# An antibody Fv at the surface of a bacterial DUF86 domain-containing protein

The antibody Fv covered a mostly helical surface of a bacterial DUF86 domain-containing protein. Two stretches of the target, distant in sequence, met there, presenting aromatic rings and a few loop residues among aspartates and glutamates.

Target sequence: MSEKDKEYLLDILESIHKIKNYIKDIPDCDTFYSQEIIFDAVLMNFVVIGESVVKLSARITGKYKEIEWSKIKGLRNIIAHDYFGIDAEEIWQIIKNNLPIFENQIKPLLEK

Starting Fv: VH: QVQLQESGPGLVKPSETLSLTCTVSGFSLTVGLSHWVRQAPGKGLEWLGVINHRGLTAYNTPFTSRLTISVDTSKNQFSLKLSSVTAADTAVYYCARDRKNTIEHWGQGTLVTVSS VL: EIVLTQSPDFQSVTPKEKVTITCRASQSVDTSLHWYQQKPDQSPKLLIKHASKLESGIPSRFSGSGSGTDFTLTINSLEAEDAATYYCQQSSSGQKTFGQGTKLEIK

In silico complex, binder last:
């Protein structure tokens, strides 16, 4: 694993941890959506995650095919290029259901 | 209770600019999105565009050269300007509010007639 | 642009009958499809959001189903007050679009 790939994986984990911290006291999607600064900050960190995934080498993404790399890139593309198509309920479900799985998939890569 | 009220001239001459303002009460423009939708007499609904509280816009493609949507969050208002109007622009114009990617609240609509 | 095609354009209906209106999208909109009712000289009114979620205050005789490209609005026991034009609308794209409308009239 290259030093650049390690940096990108660390950037991913940092952004995941920022998202978790921003929403830690938020009970539901309605509250999440109404907190404009938090909502925007979460979207920005998903863009950072997606940018880092785009920069990962094919060696990493090809070796760990169980990780849904294309879904993560797709989310970044929607946020960056189709802002008015963003669905806050979908973002909330990604935070609650998908982000913990992705974090647990990324952490072991850095321990090797 | 959320209320939206369109205001502006009901008659506009051809080639001039149609200008409308929507005043929102009971809800802050800093949350959600603001839309303009129109309906020509006897016709269906036509989406014109959307704006967020920071002034970022998206317009229906055929209108990109003639349409300007703007927002004033301090007055809780957003506005429509449609330049170079023709009789084809005669319609009821609705302002509407979007929450979580769903248009939930509509103004009463205001008829704008384009006629010499 | 995502084109929404409704069927039928017009339907004359009898009270208490079941009415079905369809909306077909030119590409997948997942569940980002909404239904509106518009009575003469009134603003549109949200009925169903996100394909199948009934809006608060809307009678339970209204229901929605579908995902992807094919969607259905159902009125399970039509009432005279349901005579209106019905529109589907997609929000999957930042370029929002409406269907052409389906007019229901009472026989």
């Amino acid at each position: 694993m290259s030093e650049k790939d390690k940096e990108y994986l660390l950037d991913i984990l940092e952004s995941i941890h920022k998202i978790k911290n921003y929403i830690k006291d938020i009970p539901d999607c309605d509250t999440f959506y109404s907190q404009e600064i938090i909502f925007d900050a979460v979207l920005m960190n998903f863009v950072v995650i997606g940018e880092s995934v785009v920069k990962l080498s094919a060696r990493i993404t090809g070796k760990y095919k169980e990780i849904e790399w294309s879904k993560i890139k797709g989310l970044r593309n929607i946020i960056a290029h189709d802002y008015f198509g963003i669905d806050a309920e979908e973002i909330w479900q990604i935070i609650k259901n998908n982000l913990p799985i992705f974090e647990n998939q990324i952490k072991p890569l850095l321990e090797k | 209770q959320v209320q939206l009220q369109e205001s502006g001239p009901g008659l506009v001459k051809p080639s001039e600019t149609l200008s409308l303002t929507c005043t929102v009460s009971g809800f802050s423009l800093t949350v959600g999105l603001s839309h303009w939708v129109r309906q020509a007499p006897g016709k269906g609904l036509e989406w014109l565009g959307v704006i967020n509280h920071r002034g970022l816009t998206a317009y229906n493609t055929p209108f990109t050269s003639r349409l300007t949507i703007s927002v004033d969050t301090s007055k809780n208002q957003f506005s429509l300007k449609l330049s170079s109007v023709t009789a084809a622009d005669t319609a009821v114009y609705y302002c509407a509010r979007d929450r979580k990617n769903t248009i939930e609240h509509w103004g009463q609509g205001t008829l704008v007639t384009v006629s010499s | 642009e995502i084109v929404l095609t409704q069927s039928p354009d017009f339907q004359s209906v009898t009270p208490k009958e079941k009415v079905t209106i369809t909306c077909r999208a030119s590409q997948s909109v997942d569940t980002s499809l909404h239904w509106y009712q518009q009575k003469p000289d009134q603003s549109p009114k949200l009925l169903i959001k996100h394909a199948s979620k009934l809006e608060s205050g809307i009678p339970s005789r209204f229901s929605g189903s579908g995902s992807g490209t094919d969607f259905t609005l159902t009125i399970n026991s039509l009432e005279a007050e349901d005579a209106a034009t019905y529109y589907c609308q997609q929000s999957s794209s930042g370029q929002k679009t409406f269907g052409q409308g389906t007019k229901l009239e009472i026989k």

Residues were numbered sequentially along each chain, without an antibody numbering scheme. All structures and outcomes were computed rather than measured, with changes in binding inferred from how a predictive model rated each variant's interface.

In the starting design, heavy Leu33, Val50, Leu56 and Ala58 surrounded target Phe84, while heavy Asn52 and Leu56 lay against target Tyr83. Light Gly94 and Lys96 hydrogen-bonded to the same segment. Heavy Val31, Arg99 and Lys100 gathered at target Tyr33, and heavy Arg54 formed a salt bridge with target Asp40. Each trial was built on and compared with the baseline, the best design up to that point.

## The heavy loops beside target Tyr33

The first trial, heavy Val31Ile/Lys100Leu/Asn101Ser/Glu104Gln, scored far below the baseline. Heavy Lys100 had formed salt bridges with target Asp30 and Glu89 and engaged target Tyr33 through packing and a backbone hydrogen bond. Heavy Val31 had rested on target Tyr33 and Ser34, whereas heavy Asn101 only grazed the target and heavy Glu104 made no consistent contact. The variant could not be placed reliably. Removing a positive charge from between carboxylates was a plausible cost, although no mutation was isolated, and the starting design was retained.

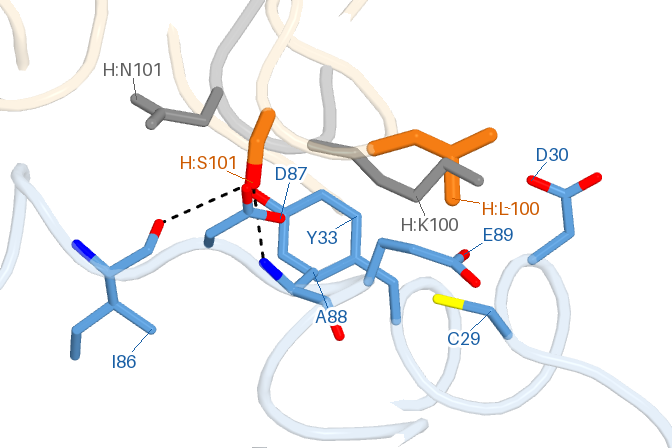
Heavy Lys100Leu/Asn101Ser near target Asp30, Tyr33 and Glu89, with old side chains in gray, new ones in orange and target residues in blue. The close-ups each come from a single predicted structure, whose polar contacts are dashed; a bond that most other predictions lack is treated as absent in the text.

## CDR-L3 and CDR-H2 around target Phe84

With light Gly94Tyr, predicted affinity was far lower. The glycine, in CDR-L3, had hydrogen-bonded through its backbone to target Asp82, and the variant had no well-defined binding mode. Such a close main-chain approach may have left little room for a large ring.

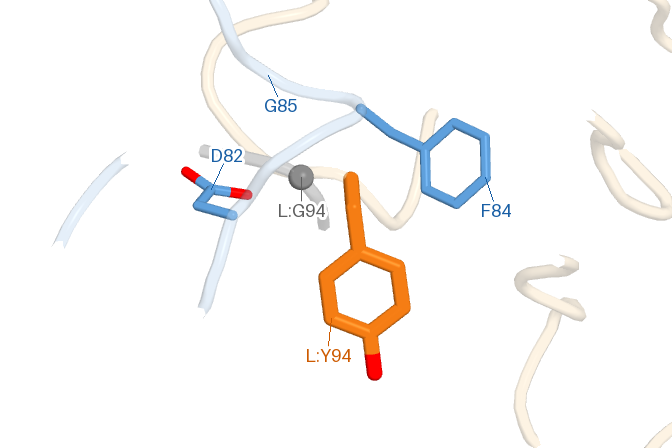
Light Gly94Tyr beside target Asp82, Phe84 and Gly85.

Heavy Leu56Val ranked far worse than the baseline. This CDR-H2 leucine had spanned target Tyr83 and Phe84, and with valine the complex became uncertain. Valine is also hydrophobic but is shorter and branches nearer the backbone, suggesting that reach and shape mattered here.

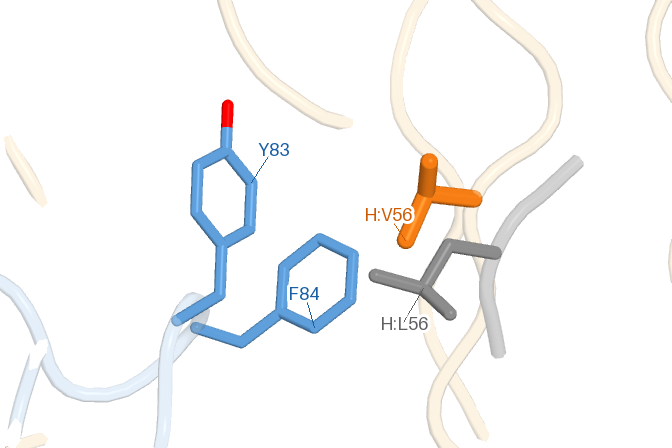
Heavy Leu56Val with target Tyr83 and Phe84.

Heavy Asn52Trp with light Ser91Glu underperformed severely in silico. The asparagine had packed against target Tyr83, the serine had brushed target Gly85, and no dependable arrangement emerged for the variant. The indole may have crowded the target's rings, or the glutamate may have been repelled by the acidic surface.

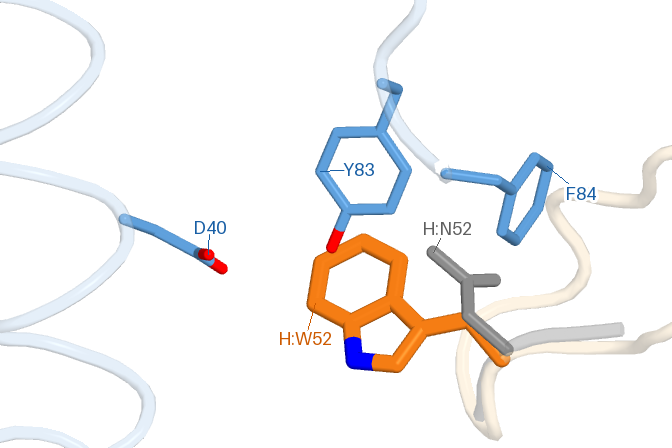
Heavy Asn52Trp, laid onto the baseline pose, near target Asp40, Tyr83 and Phe84.

Light Gly94Asp was far inferior by the score. The glycine's backbone bond to target Asp82 could no longer be assessed, because the pose was unreliable. Aspartate is much smaller than tyrosine, so repulsion from the target's carboxylate seemed a likelier explanation here than bulk alone.

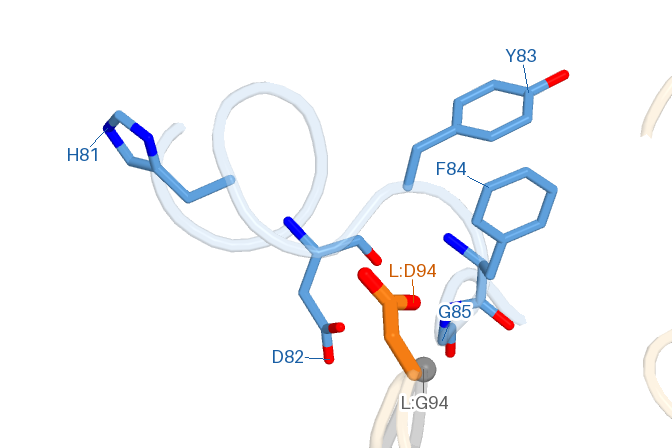
Light Gly94Asp, superimposed on the baseline pose, alongside target His81 through Gly85.

The combination of heavy Asn52Tyr and light Ser91Leu scored far below the baseline. The original residues had met target Tyr83 and, marginally, Gly85, but their replacements could not be positioned with confidence. Both aromatic substitutions at heavy 52 were thus consistent with restricted space, though each came with a larger residue at light 91 that could have been responsible.

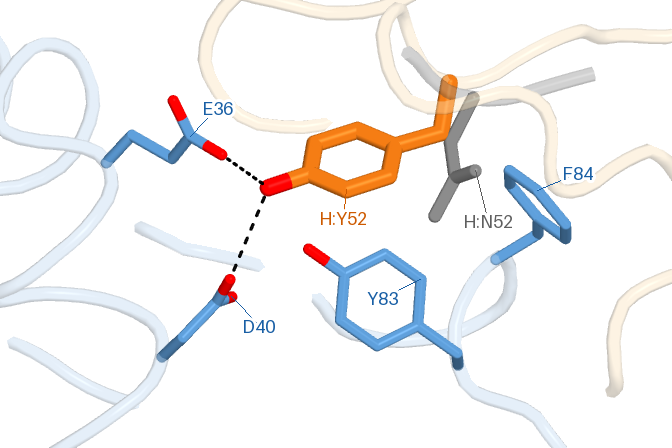
Heavy Asn52Tyr among target Glu36, Asp40, Tyr83 and Phe84.

Predicted affinity was lower for heavy Leu56Met with light Ser93Gly. Methionine kept the leucine's contact with target Tyr83 but lost that with Phe84, while light 93 remained peripheral. A flexible, unbranched chain may have bridged the rings less well than leucine, although the glycine could also have loosened CDR-L3.

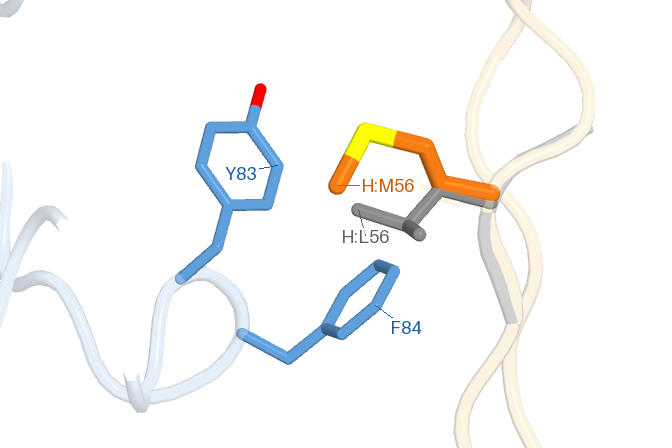
Heavy Leu56Met beside target Tyr83 and Phe84.

Heavy Leu56Ile/Thr57Ser/Ala58Thr with light Gly94His ranked far worse. Heavy Leu56 and Ala58 had lain against target Phe84, heavy Thr57 had skimmed it, and light Gly94 had bonded to target Asp82. No trustworthy complex was obtained. Altered branching in CDR-H2 and a ring at light 94 were both plausible causes, and the starting design remained the baseline.

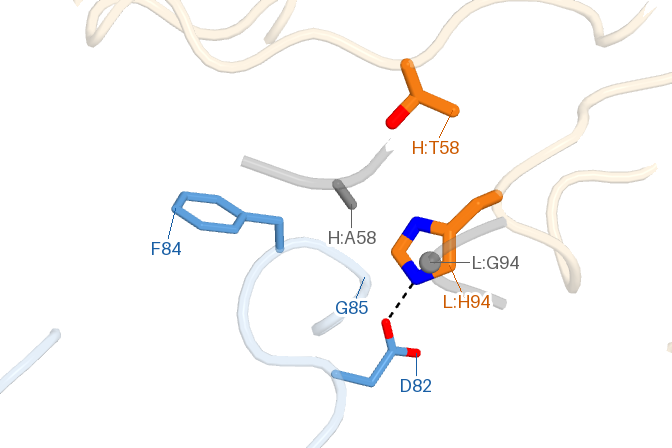
Light Gly94His and heavy Ala58Thr around target Asp82, Phe84 and Gly85.

## CDR-H3 and the light chain on the acidic surface

Heavy Arg99His with light His50Tyr scored about level with the baseline. In CDR-H3, histidine preserved packing against target Tyr33 but gave up the arginine's salt bridge to target Asp30. In CDR-L2, tyrosine turned a glancing contact with target Asp87 into packing, and elsewhere heavy Arg54 gained a salt bridge to target Glu36. Either these changes offset one another or the original bridge contributed little. Neither mutation was kept.

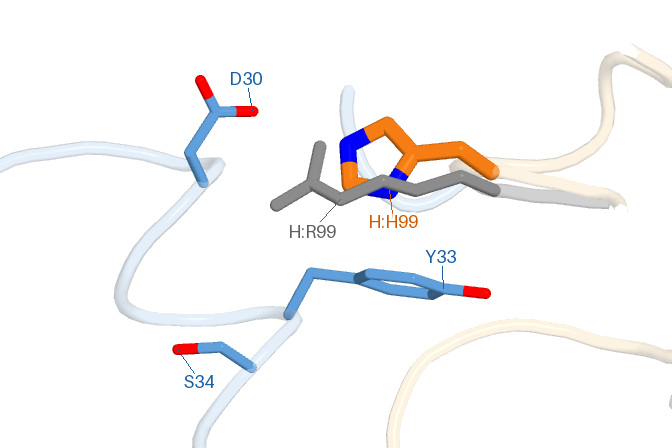
Heavy Arg99His near target Asp30, Tyr33 and Ser34.

Heavy Arg99Trp outperformed the baseline in silico. Tryptophan exchanged the salt bridge with target Asp30 for a hydrogen bond and lay against target Ser34 as well as Tyr33. Heavy Val31 lost its contact with target Tyr33, while heavy Asn52 gained one with target Phe84. The site appeared to suit a broad ring bearing a hydrogen-bond donor, able to serve the aromatic and acidic neighbors together. This variant became the baseline.

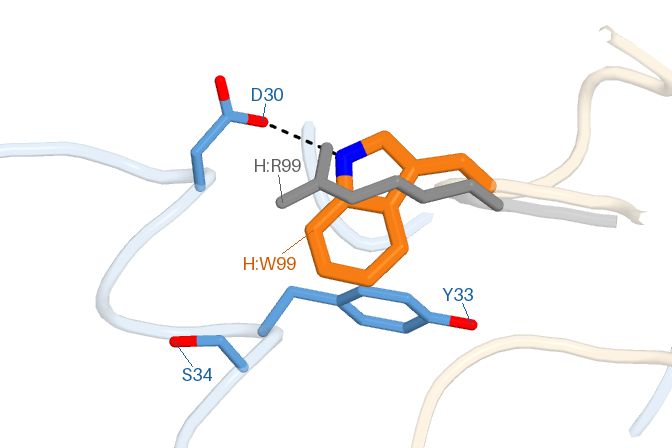
Heavy Arg99Trp with target Asp30, Tyr33 and Ser34.

For light Ser32Lys/Ser93Lys, predicted affinity was higher. In CDR-L1, Ser32 had scarcely reached target Asp87, whereas lysine packed against it and formed a salt bridge with target Glu90. Light 93 stayed marginal. Heavy Asn52 also acquired a hydrogen bond to target Tyr83, and heavy Asn101 settled against target Asp87. The contacts pointed toward light Lys32, but either lysine could have complemented the negative surface, and both were carried forward.

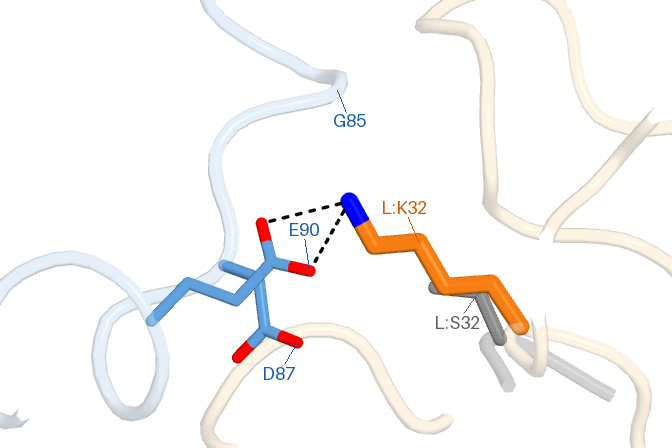
Light Ser32Lys near target Gly85, Asp87 and Glu90.

## Both chains across the target Tyr33 and Phe84 patches

Heavy Leu33His/Trp99Tyr with light Ser92Lys/Gly94Ser ranked better than the baseline. Light Ser94 retained the glycine's backbone bond to target Asp82 and added hydrogen bonds to that residue's side chain and to the main chain of target Asp82, Phe84 and Gly85. It also packed against target Phe84. A small hydroxyl-bearing side chain seemed well matched to this closely approached backbone.

Heavy Tyr99 kept the tryptophan's interactions with target Asp30 and Tyr33, though not Ser34. Heavy His33 met target Phe84 as leucine had, and light 92 remained at the fringe. Heavy Val31 packing and a heavy Lys100 backbone bond were gained at target Tyr33, as was a salt bridge from heavy Arg54 to target Glu36, while the preceding trial's new contacts at heavy Asn52 and Asn101 disappeared. All four mutations entered the baseline, their separate contributions unresolved.

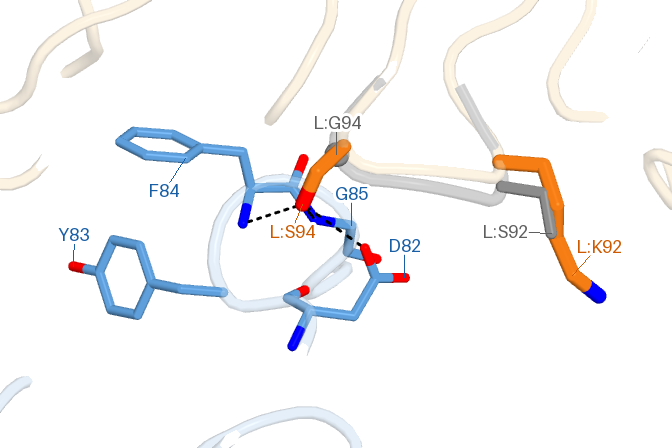
Light Ser92Lys/Gly94Ser along target Asp82, Tyr83, Phe84 and Gly85.

Heavy Thr30Ser/Leu56Ile/Tyr99Arg with light Ser94Gly was inferior by the score. Glycine reduced the serine's network to the backbone bond with target Asp82. Heavy Ser30 largely withdrew from target Glu36, heavy Ile56 held target Phe84 but not Tyr83, and heavy Arg99 traded the tyrosine's hydrogen bond and packing at target Asp30 for a salt bridge. Heavy Asn52 regained its hydrogen bond to target Tyr83. Any of the losses could have contributed, and the baseline was unchanged.

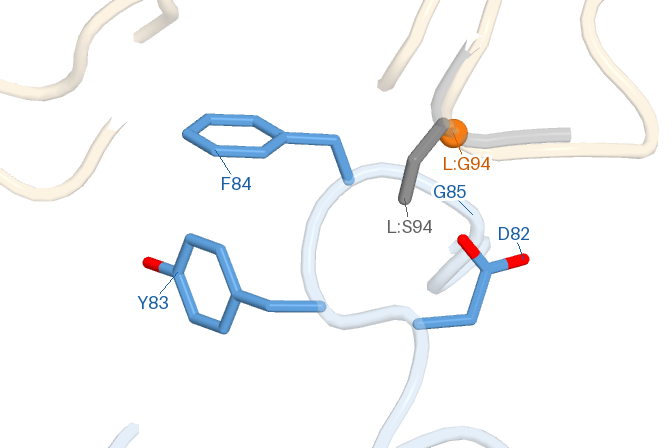
Light Ser94Gly beside target Asp82 through Gly85.

Heavy Thr30Lys/Thr57Val/Ala58Met/Lys100Leu scored below the baseline. Heavy Leu100 still touched target Tyr33 but lacked the lysine's backbone bond to it, its packing against target Ala88 and its salt bridges to target Asp30 and Glu89. Heavy positions 30 and 53 both ceased to pack against target Glu36, while heavy 57 and 58 kept their previous contacts. The lost charge pairing was a likely, though unisolated, cause. The new lysine at heavy 30 found no stable partner, illustrating that an acidic surface does not guarantee a salt bridge.

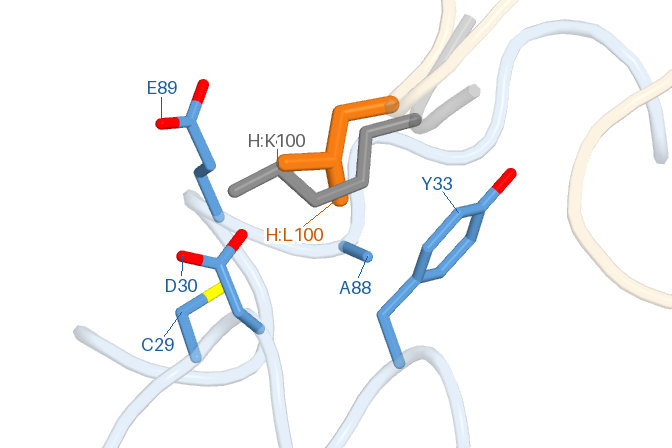
Heavy Lys100Leu among target Asp30, Tyr33, Ala88 and Glu89.

## CDR-L3 beside target Asp82

Light Ser94Tyr underperformed the baseline in silico. Tyrosine kept the backbone bond to target Asp82 and leaned on target Asp82 and Phe84, but the serine's side-chain hydrogen bonds vanished. Heavy Asn52 also lost its packing with target Tyr83, and light Lys32 a salt bridge it had by then formed with target Asp87. A ring could be accommodated in this background, but its hydroxyl presumably lay too far out to replace that of serine.

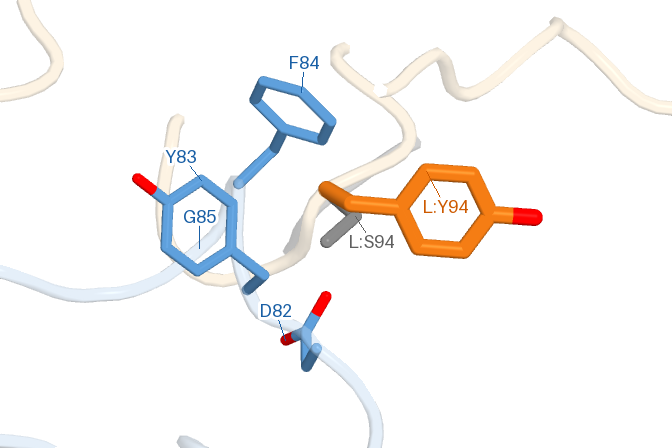
Light Ser94Tyr with target Asp82, Tyr83, Phe84 and Gly85.

Light Ser94Met gave lower predicted affinity. Methionine likewise preserved the backbone bond and packed against target Asp82 and Phe84, and heavy His33 gained contact with target Tyr83. Together, these single mutations suggested that nonpolar contact did not compensate for the hydrogen bonds of serine, which stayed in the baseline.

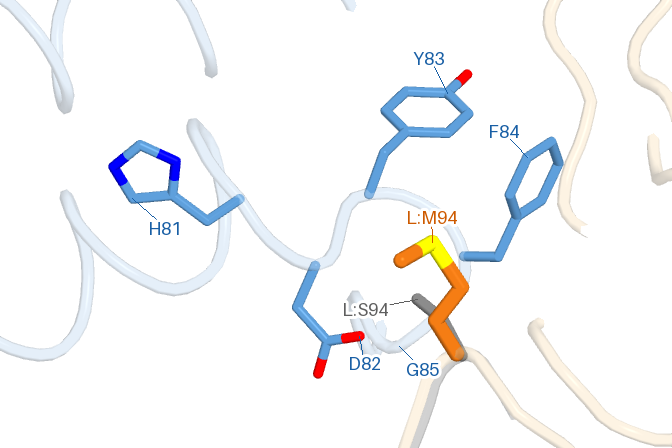
Light Ser94Met alongside target His81 through Gly85.

## The heavy loops along target Asp30 to Asp40

Heavy Val31Ile/His33Leu/His53Tyr/Tyr99Lys ranked far worse than the baseline. Heavy Lys99 made no persistent contact where tyrosine had engaged target Asp30 and Tyr33, and heavy Ile31 lost the valine's packing against target Tyr33 and Ser34. Heavy Tyr53 still lay against target Glu36 but hydrogen-bonded to Asp40 instead, while heavy Leu33 stayed on target Phe84. Also lost were the heavy Arg54 bridge to target Glu36, the heavy Lys100 backbone bond to target Tyr33 and heavy Asn52 packing with target Tyr83. The decline probably reflected loosening across the heavy loops, and the set was discarded.

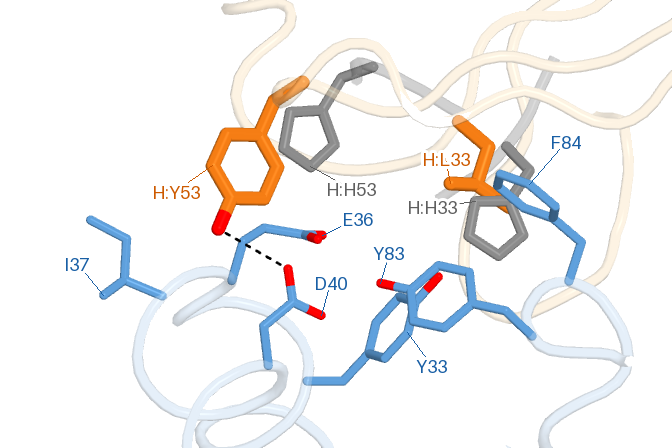
Heavy His33Leu/His53Tyr near target Tyr33, Glu36, Asp40 and Phe84.

On its own, heavy Tyr99Arg scored below the baseline. Arginine formed a salt bridge with target Asp30 but lacked the ring's packing against target Asp30 and Tyr33, and heavy Asn52 no longer rested on target Tyr83. As in the comparison with tryptophan, a hydrogen-bonding ring appeared to be worth more here than a charge pair, and tyrosine was retained.

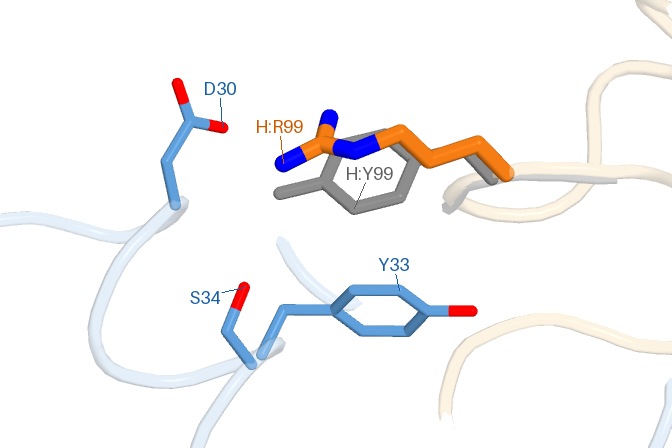
Heavy Tyr99Arg beside target Asp30, Tyr33 and Ser34.

## The interface as a whole

The best design, from the twelfth trial, ranked far better than the start and had a confidently predicted interface. It differed from the start by heavy Leu33His/Arg99Tyr and light Ser32Lys/Ser92Lys/Ser93Lys/Gly94Ser.

Final Fv: VH: QVQLQESGPGLVKPSETLSLTCTVSGFSLTVGHSHWVRQAPGKGLEWLGVINHRGLTAYNTPFTSRLTISVDTSKNQFSLKLSSVTAADTAVYYCARDYKNTIEHWGQGTLVTVSS VL: EIVLTQSPDFQSVTPKEKVTITCRASQSVDTKLHWYQQKPDQSPKLLIKHASKLESGIPSRFSGSGSGTDFTLTINSLEAEDAATYYCQQSKKSQKTFGQGTKLEIK

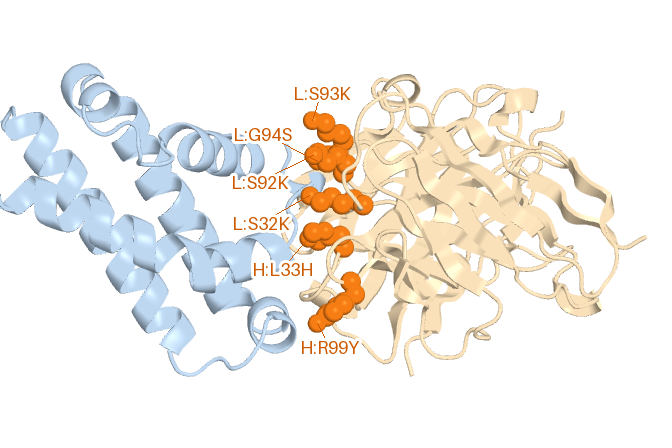
The whole final complex, with the target in pale blue, the binder in pale orange and side chains that differ from the start as orange spheres.

Around target Asp30 and Tyr33, the predictions favored tyrosine or tryptophan at heavy 99, with heavy Lys100 pairing with target Asp30 and Glu89. Around target Tyr83 and Phe84, they favored leucine at heavy 56 to span the rings and a small, hydrogen-bonding serine at light 94, supported by heavy His33, Val50, Asn52 and Ala58 and light Lys96. The remaining acids were met by heavy His53 and Arg54 at target Glu36, heavy Arg54 at target Asp40, and light Lys32 at target Asp87 and Glu90, although none of these residues was tested alone.

Single mutations argued against bulky or acidic residues at light 94, valine at heavy 56 and arginine at heavy 99. Combined mutations cautioned, less firmly, against large rings at heavy 52, larger residues at light 91 and removal of the charge at heavy 100. Overall, the predictions favored close packing on the target's aromatic rings, a short polar side chain against its exposed backbone, and positive charges placed within reach of its carboxylates.